# Recognition of the FAD assembly factor SdhE by a helical minibinder

The target, SdhE from Pseudomonadota: MAETLPNDDLDLETRRKRLVFRAWHRGVKEADIILGHFVRDHVAGWDQETLAWFERLLEESDRDILAWIMKSEPIPALFDTKLMRLMQKLDYVKIGD

The starting minibinder, 85 residues long: NLEEVFDEEEVEEVLKKADGSSRYLKRMFEQKWQRARKLIRELEEEEGGGEEAEEIREELREDIQIMKVLLWLMKRRVEEQRRRQ

The site on SdhE had a nonpolar center, including Ile33, Leu66, Met70, Leu90, Val93 and Ile95, bordered by the charged Lys29, Glu30 and Lys71. The binder's second helix presented Tyr24, Leu25, Met28, Gln31 and Lys32. Its third helix laid Ile66, Val69, Leu70 and Trp72 across the center, while its Glu62, Arg77 and Glu80 formed salt bridges with target Lys71, Glu30 and Lys29, respectively.

All structures and changes in binding described here were predicted, not measured. Each mutant was made from the best design at that point, called the template.

## Met28Phe

Met28Phe was computed to be unfavorable and was not kept. The methionine, in the second helix, had rested against target Met70 and Ser72, and the ring reached Leu66 and Ala67 as well. This broader contact did not explain the loss.

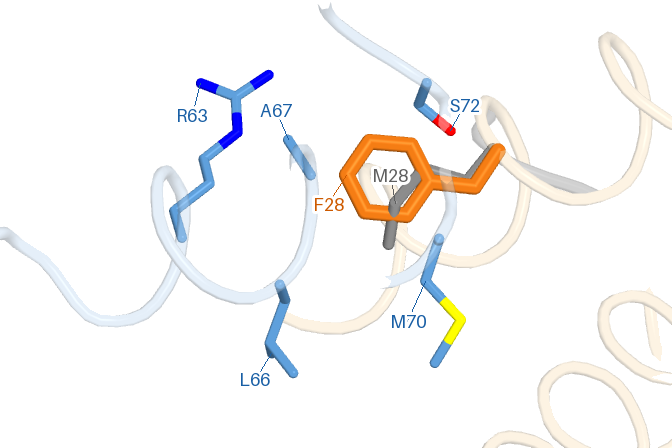
Met28Phe, with the old side chain in gray, the new one in orange, and target residues, including Leu66, Ala67, Met70 and Ser72, in blue. These views use one predicted model apiece and draw its polar contacts as dashes; the description keeps to bonds found in a majority of the models.

## Glu62Arg

Glu62Arg gave a predicted loss, leaving the template unchanged. The glutamate's salt bridge with target Lys71 was replaced by two neighboring positive charges, whose repulsion was the likely cause.

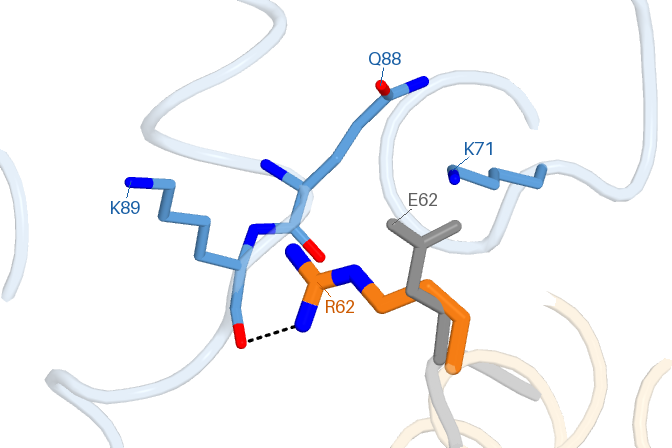
Glu62Arg beside target Lys71, Gln88 and Lys89.

## Lys32Arg

Lys32Arg was expected to enhance affinity, and this mutant became the template. Like lysine, arginine lay against target Lys71 and hydrogen-bonded to its backbone. The differences arose in the binder's third helix, where Glu58 and Glu62 gained salt bridges to target Lys89 and Gln65 settled against target Leu90. The benefit may therefore have come from a small change in how the binder sat.

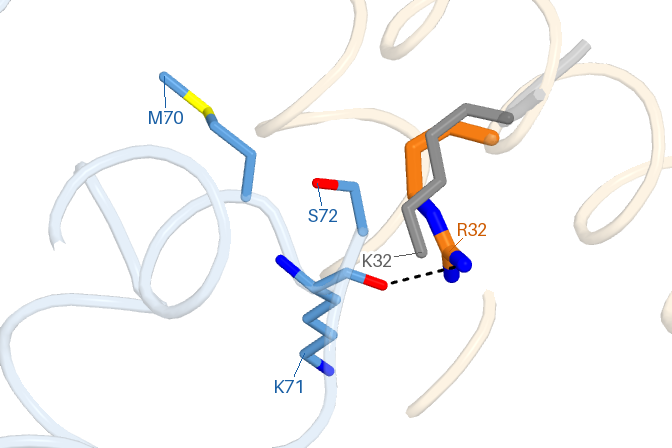
Lys32Arg with target Met70, Lys71 and Ser72.

## Leu25Val

The predicted effect of Leu25Val was strongly negative, and leucine stayed. Both side chains touched target Glu30, but a hydrogen bond to that glutamate passed from binder Tyr24 to Ser22, and binder Gln31 lost hold of target Ser72. The shorter side chain may have seated the second helix less well, despite new hydrogen bonds to the target backbone.

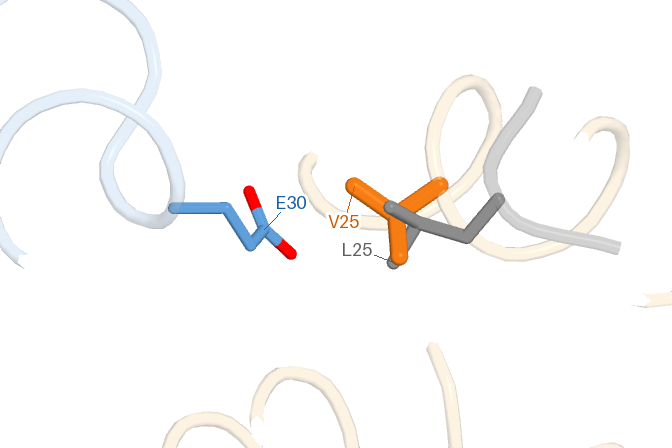
Leu25Val next to target Glu30.

## Met28Asn, Arg32Tyr and Ile66Leu

Together, Met28Asn, Arg32Tyr and Ile66Leu brought a large predicted loss and were discarded. The original residues had covered target Met70, Lys71, Ser72 and Leu90. The mutant could not be placed reliably on SdhE, so neither its contacts nor the share of each mutation could be established.

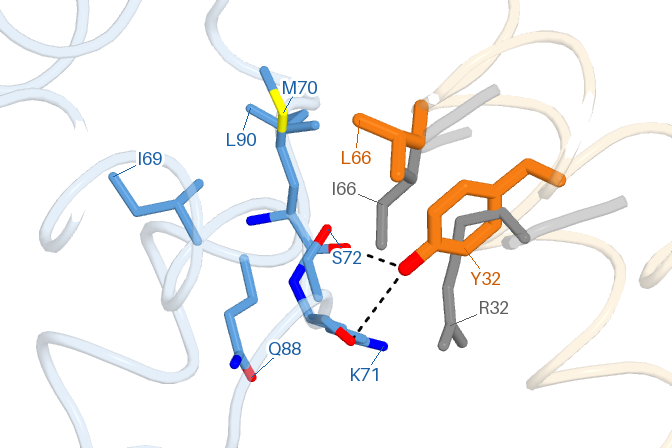
Ile66Leu and Arg32Tyr around target Met70, Lys71, Ser72 and Leu90.

## Gln65Asn, Trp72Ala and Leu73Phe

Combining Gln65Asn, Trp72Ala and Leu73Phe left predicted affinity about the same, and the template stood. The hydrogen bond from binder position 65 moved from the backbone of target Leu90 to that of Lys89. Alanine kept the tryptophan's contact with target Ile95 but gave up Ile33 and Val93. Phenylalanine extended beyond target Glu30 to Ile33, Ile34, Met70 and Ile95, so one ring may have compensated for the removal of the other.

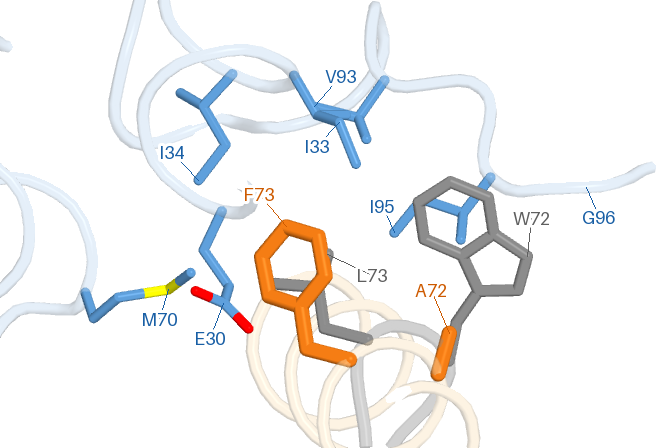
Leu73Phe and Trp72Ala facing target Glu30, Ile33, Ile34, Met70, Val93 and Ile95.

## Tyr24Asn, Asp63Gln and Leu73Tyr

The mutant carrying Tyr24Asn, Asp63Gln and Leu73Tyr was computed to be highly unfavorable and was dropped. Binder Tyr24 had met target Glu30, Arg63 and Leu66, binder Leu73 had touched Glu30, and binder Asp63 had only grazed target Lys71. Losing one ring or burying the hydroxyl of another could have been costly, but no dependable model of the complex emerged to test either idea.

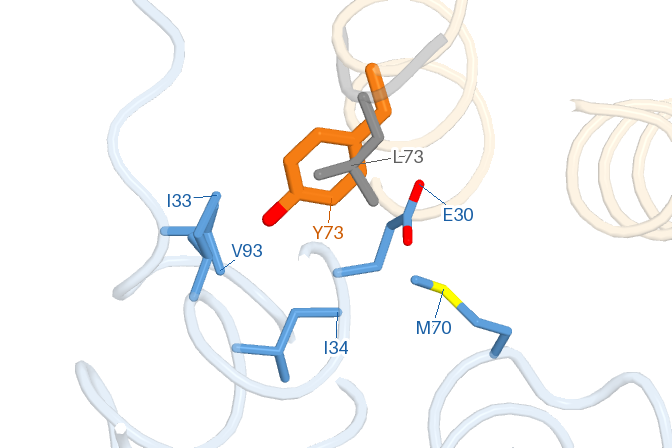
Leu73Tyr with target Glu30, Ile33, Ile34 and Met70.

## Gln31Ile, Glu62Asp and Leu73Asp

Gln31Ile, Glu62Asp and Leu73Asp were jointly expected to reduce affinity sharply, and none was retained. The replaced residues had engaged target Ser72, the Lys71 and Lys89 pair, and Glu30, respectively. An aspartate near that glutamate was a plausible liability, although the binding geometry was uncertain and the mutations were not separated.

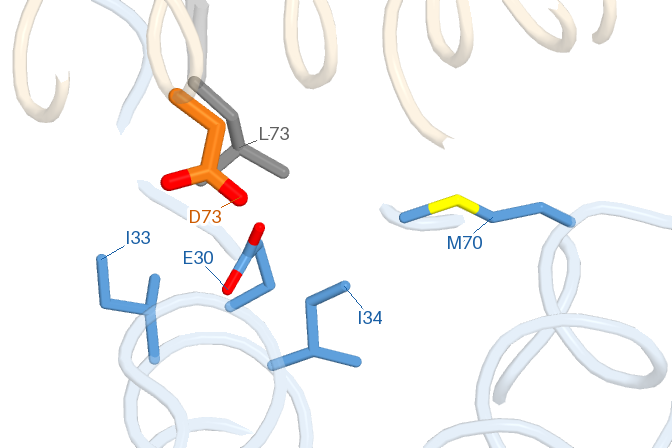
Leu73Asp near target Glu30, Ile33, Ile34 and Met70.

## Arg32Met, Glu62Lys and Lys75Pro

A large predicted loss followed Arg32Met, Glu62Lys and Lys75Pro, which were set aside. Methionine lacked the arginine's hydrogen bond to the backbone of target Lys71. The new lysine forfeited the salt bridges to target Lys71 and Lys89, although binder Asp63 took up the former. Binder position 75 had no lasting target contact before or after, but proline there may have disrupted the third helix.

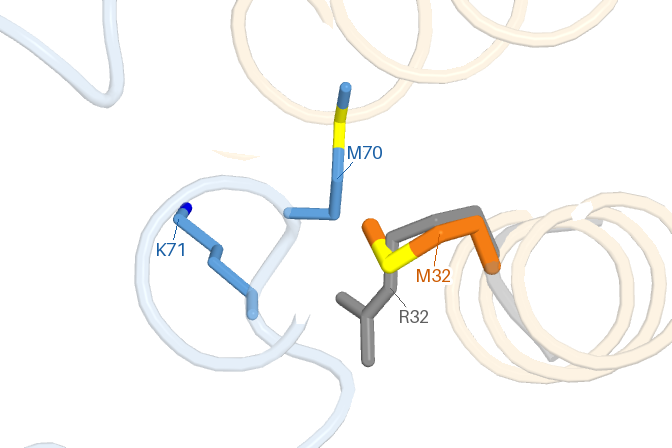
Arg32Met beside target Met70 and Lys71.

## Arg77Gln

Arg77Gln was computed to be strongly unfavorable, so arginine remained. The shorter, neutral glutamine scarcely reached target Glu30, with which arginine had formed a salt bridge. As no other contact changed, this ion pair appeared to be an important anchor for the third helix.

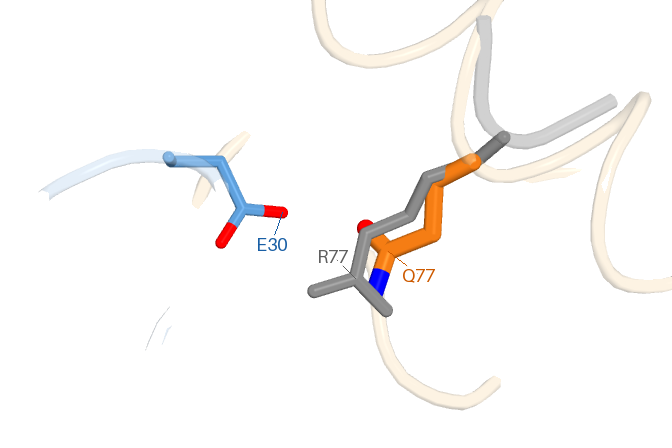
Arg77Gln opposite target Glu30.

## Val69Ile

Val69Ile produced a large predicted loss and was not adopted. Isoleucine met the same target residues as valine: Leu90, Val93 and Ile95. Elsewhere, both salt bridges to target Lys89 and a hydrogen bond to the backbone of target Ser72 disappeared. The added bulk may have shifted a closely fitted helix, though the local contacts did not show why the cost was so high.

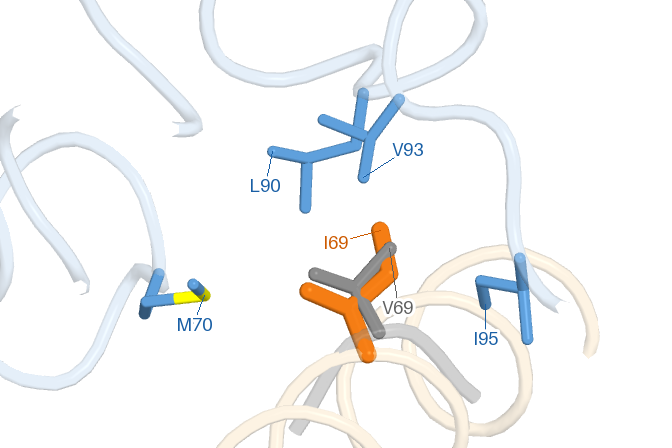
Val69Ile among target Met70, Leu90, Val93 and Ile95.

## Glu62Gln

Glu62Gln was computed to be roughly neutral and did not replace the template. A hydrogen bond to target Lys71 took the place of the salt bridges to Lys71 and Lys89, and binder Glu58 also parted from Lys89. Set against Glu62Arg, this suggested that the position tolerated a neutral polar group better than a positive one. The Lys89 bridges also seemed dispensable.

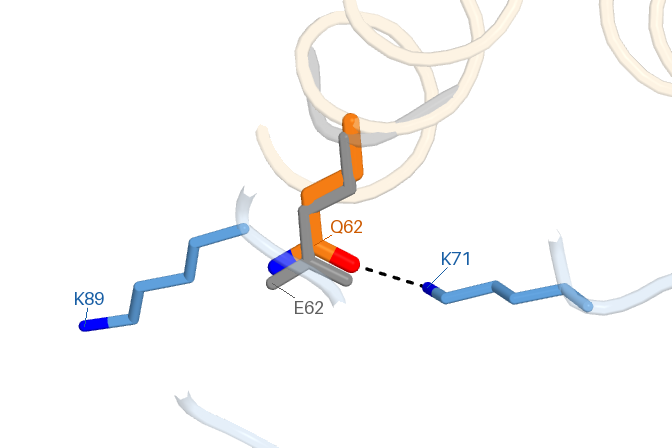
Glu62Gln with target Lys71 and Lys89.

## Gln31Tyr, Gln65Asp and Glu80Asp

For Gln31Tyr, Gln65Asp and Glu80Asp, the predicted effect was strongly negative, and the template was kept. The glutamines had hydrogen-bonded to the target backbone at Ser72 and Leu90, and the glutamate had paired with target Lys29. All three polar links were put at risk, but the modelled complex was too uncertain to show which mattered.

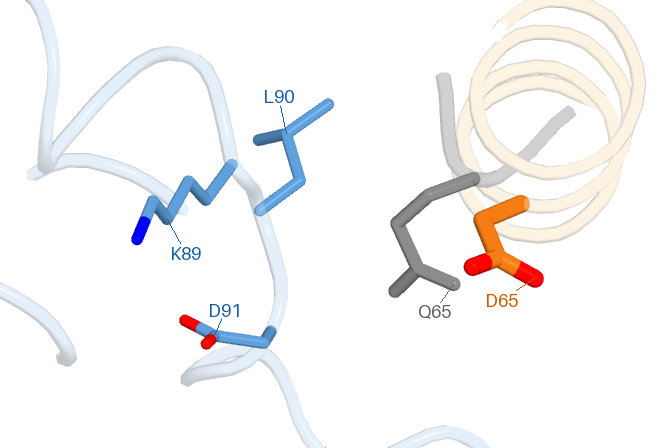
Gln65Asp near target Lys89, Leu90 and Asp91.

## Tyr24Phe, Met28Phe and Leu73Phe

Tyr24Phe, Met28Phe and Leu73Phe together gave a predicted gain, and all three entered the template. Binder Phe24 stayed against target Arg63 but lost the tyrosine's contact with Leu66 and its hydrogen bond to Glu30. Binder Phe28 added target Leu66 and Ala67 to the methionine's contacts, and Phe73 added target Ile33, Ile34 and Met70 to the leucine's.

Wider nonpolar coverage was a reasonable explanation, but no single ring could be credited. Met28Phe alone had been unfavorable in the starting design, so either its effect depended on its neighbors or the other mutations outweighed it.

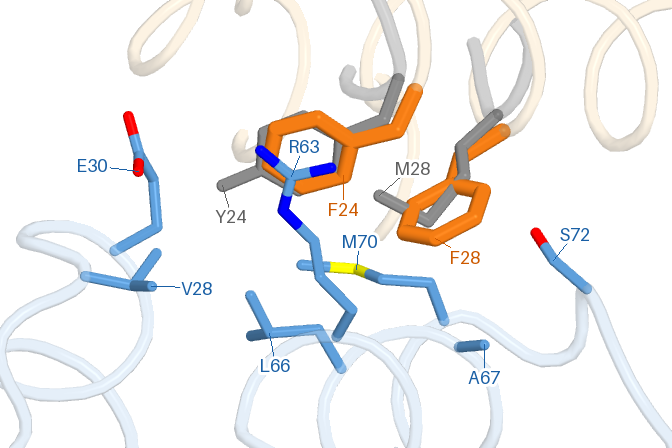
Met28Phe and Tyr24Phe with target Glu30, Arg63, Leu66, Ala67, Met70 and Ser72.

## Leu25Asp, Glu62Gln and Leu70Glu

The combination of Leu25Asp, Glu62Gln and Leu70Glu was expected to reduce affinity greatly and was discarded. Aspartate lost the leucine's contact with target Glu30, and glutamate put a charge against target Met70. The binder's second helix also lost contacts with target Arg63, Leu66 and Ala67. Binder Gln62, lacking salt bridges, touched target Lys71 and hydrogen-bonded to the backbone of Gln88. Because Glu62Gln had been neutral earlier, the two new acids were the likelier causes.

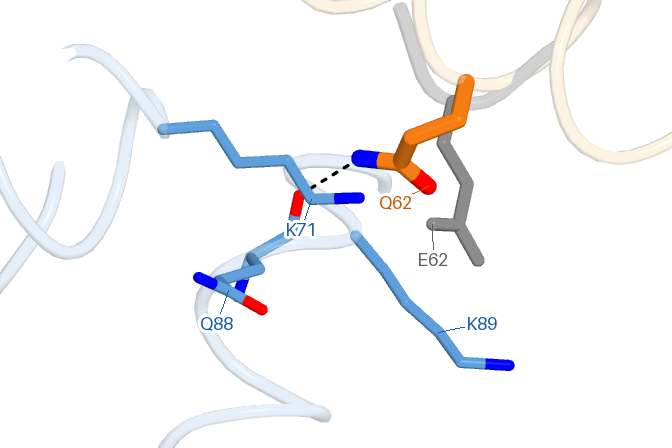
Glu62Gln beside target Lys71, Gln88 and Lys89.

## Leu25Ala

Leu25Ala led to a large predicted loss, and leucine again stayed. Alanine made no sustained contact with target Glu30. Binder Phe24 moved from target Arg63 to that glutamate, while binder Gln31 and Phe73 lost contacts with target Ser72 and Met70, respectively. As with valine, a smaller residue seemed unable to hold its neighbors in place.

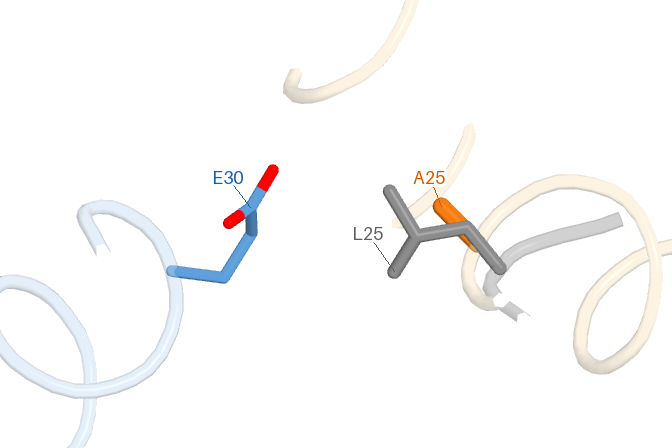
Leu25Ala and target Glu30.

## Arg27Tyr

Arg27Tyr made no appreciable difference to predicted affinity and was not carried forward. Arginine had only brushed target Glu73, and tyrosine found no steady partner, as befitted a second-helix position at the edge of the interface.

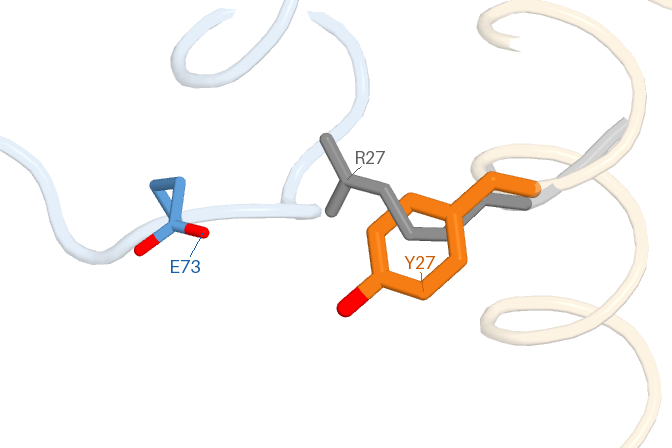
Arg27Tyr and target Glu73.

## Arg32Ile, Asp63Pro and Arg76Tyr

Arg32Ile, Asp63Pro and Arg76Tyr were computed to be very unfavorable together, leaving the template in place. Isoleucine gave up the hydrogen bond to the backbone of target Lys71. Proline removed a marginal contact with that lysine and may have distorted the third helix. Tyrosine leaned on target Lys29, whereas arginine had skimmed target Ile33. The individual effects could not be separated.

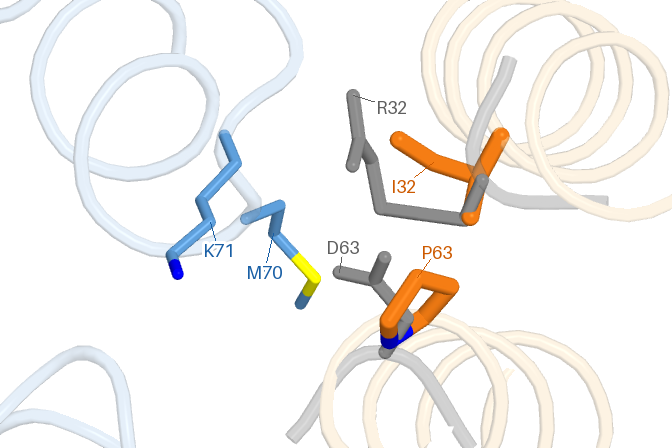
Arg32Ile and Asp63Pro near target Met70 and Lys71.

## The final design and the preferences of SdhE

The best design carried Tyr24Phe, Met28Phe, Lys32Arg and Leu73Phe. Its interface was modelled with confidence, and it was expected to bind more strongly than the starting design.

Its sequence: NLEEVFDEEEVEEVLKKADGSSRFLKRFFEQRWQRARKLIRELEEEEGGGEEAEEIREELREDIQIMKVLLWFMKRRVEEQRRRQ

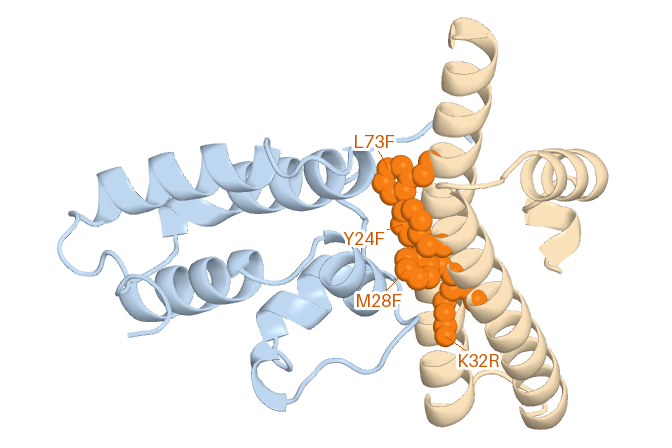
The final complex, with SdhE in pale blue, the binder in pale orange and the side chains that differ from the start as orange spheres.

The predictions favored a closely fitted nonpolar face, with phenylalanines at binder positions 24, 28 and 73 taken as a set. Size mattered in both directions: binder position 25 preferred leucine to smaller residues beside target Glu30, while position 69 preferred valine to isoleucine against target Leu90 and Ile95. Binder Ile66, Leu70 and Trp72 completed this face, though none was tested alone and the tryptophan was replaceable in one combination.

Around that face, the predictions favored arginine at binder position 77 to pair with target Glu30, arginine at 32 to reach the backbone of target Lys71, and glutamate or glutamine at 62 to meet that lysine. They disfavored a positive charge at 62 and the loss of one at 77. Less certainly, since the evidence came from combined mutations, they argued against acids at binder positions 25, 70 and 73 and against proline within the third helix.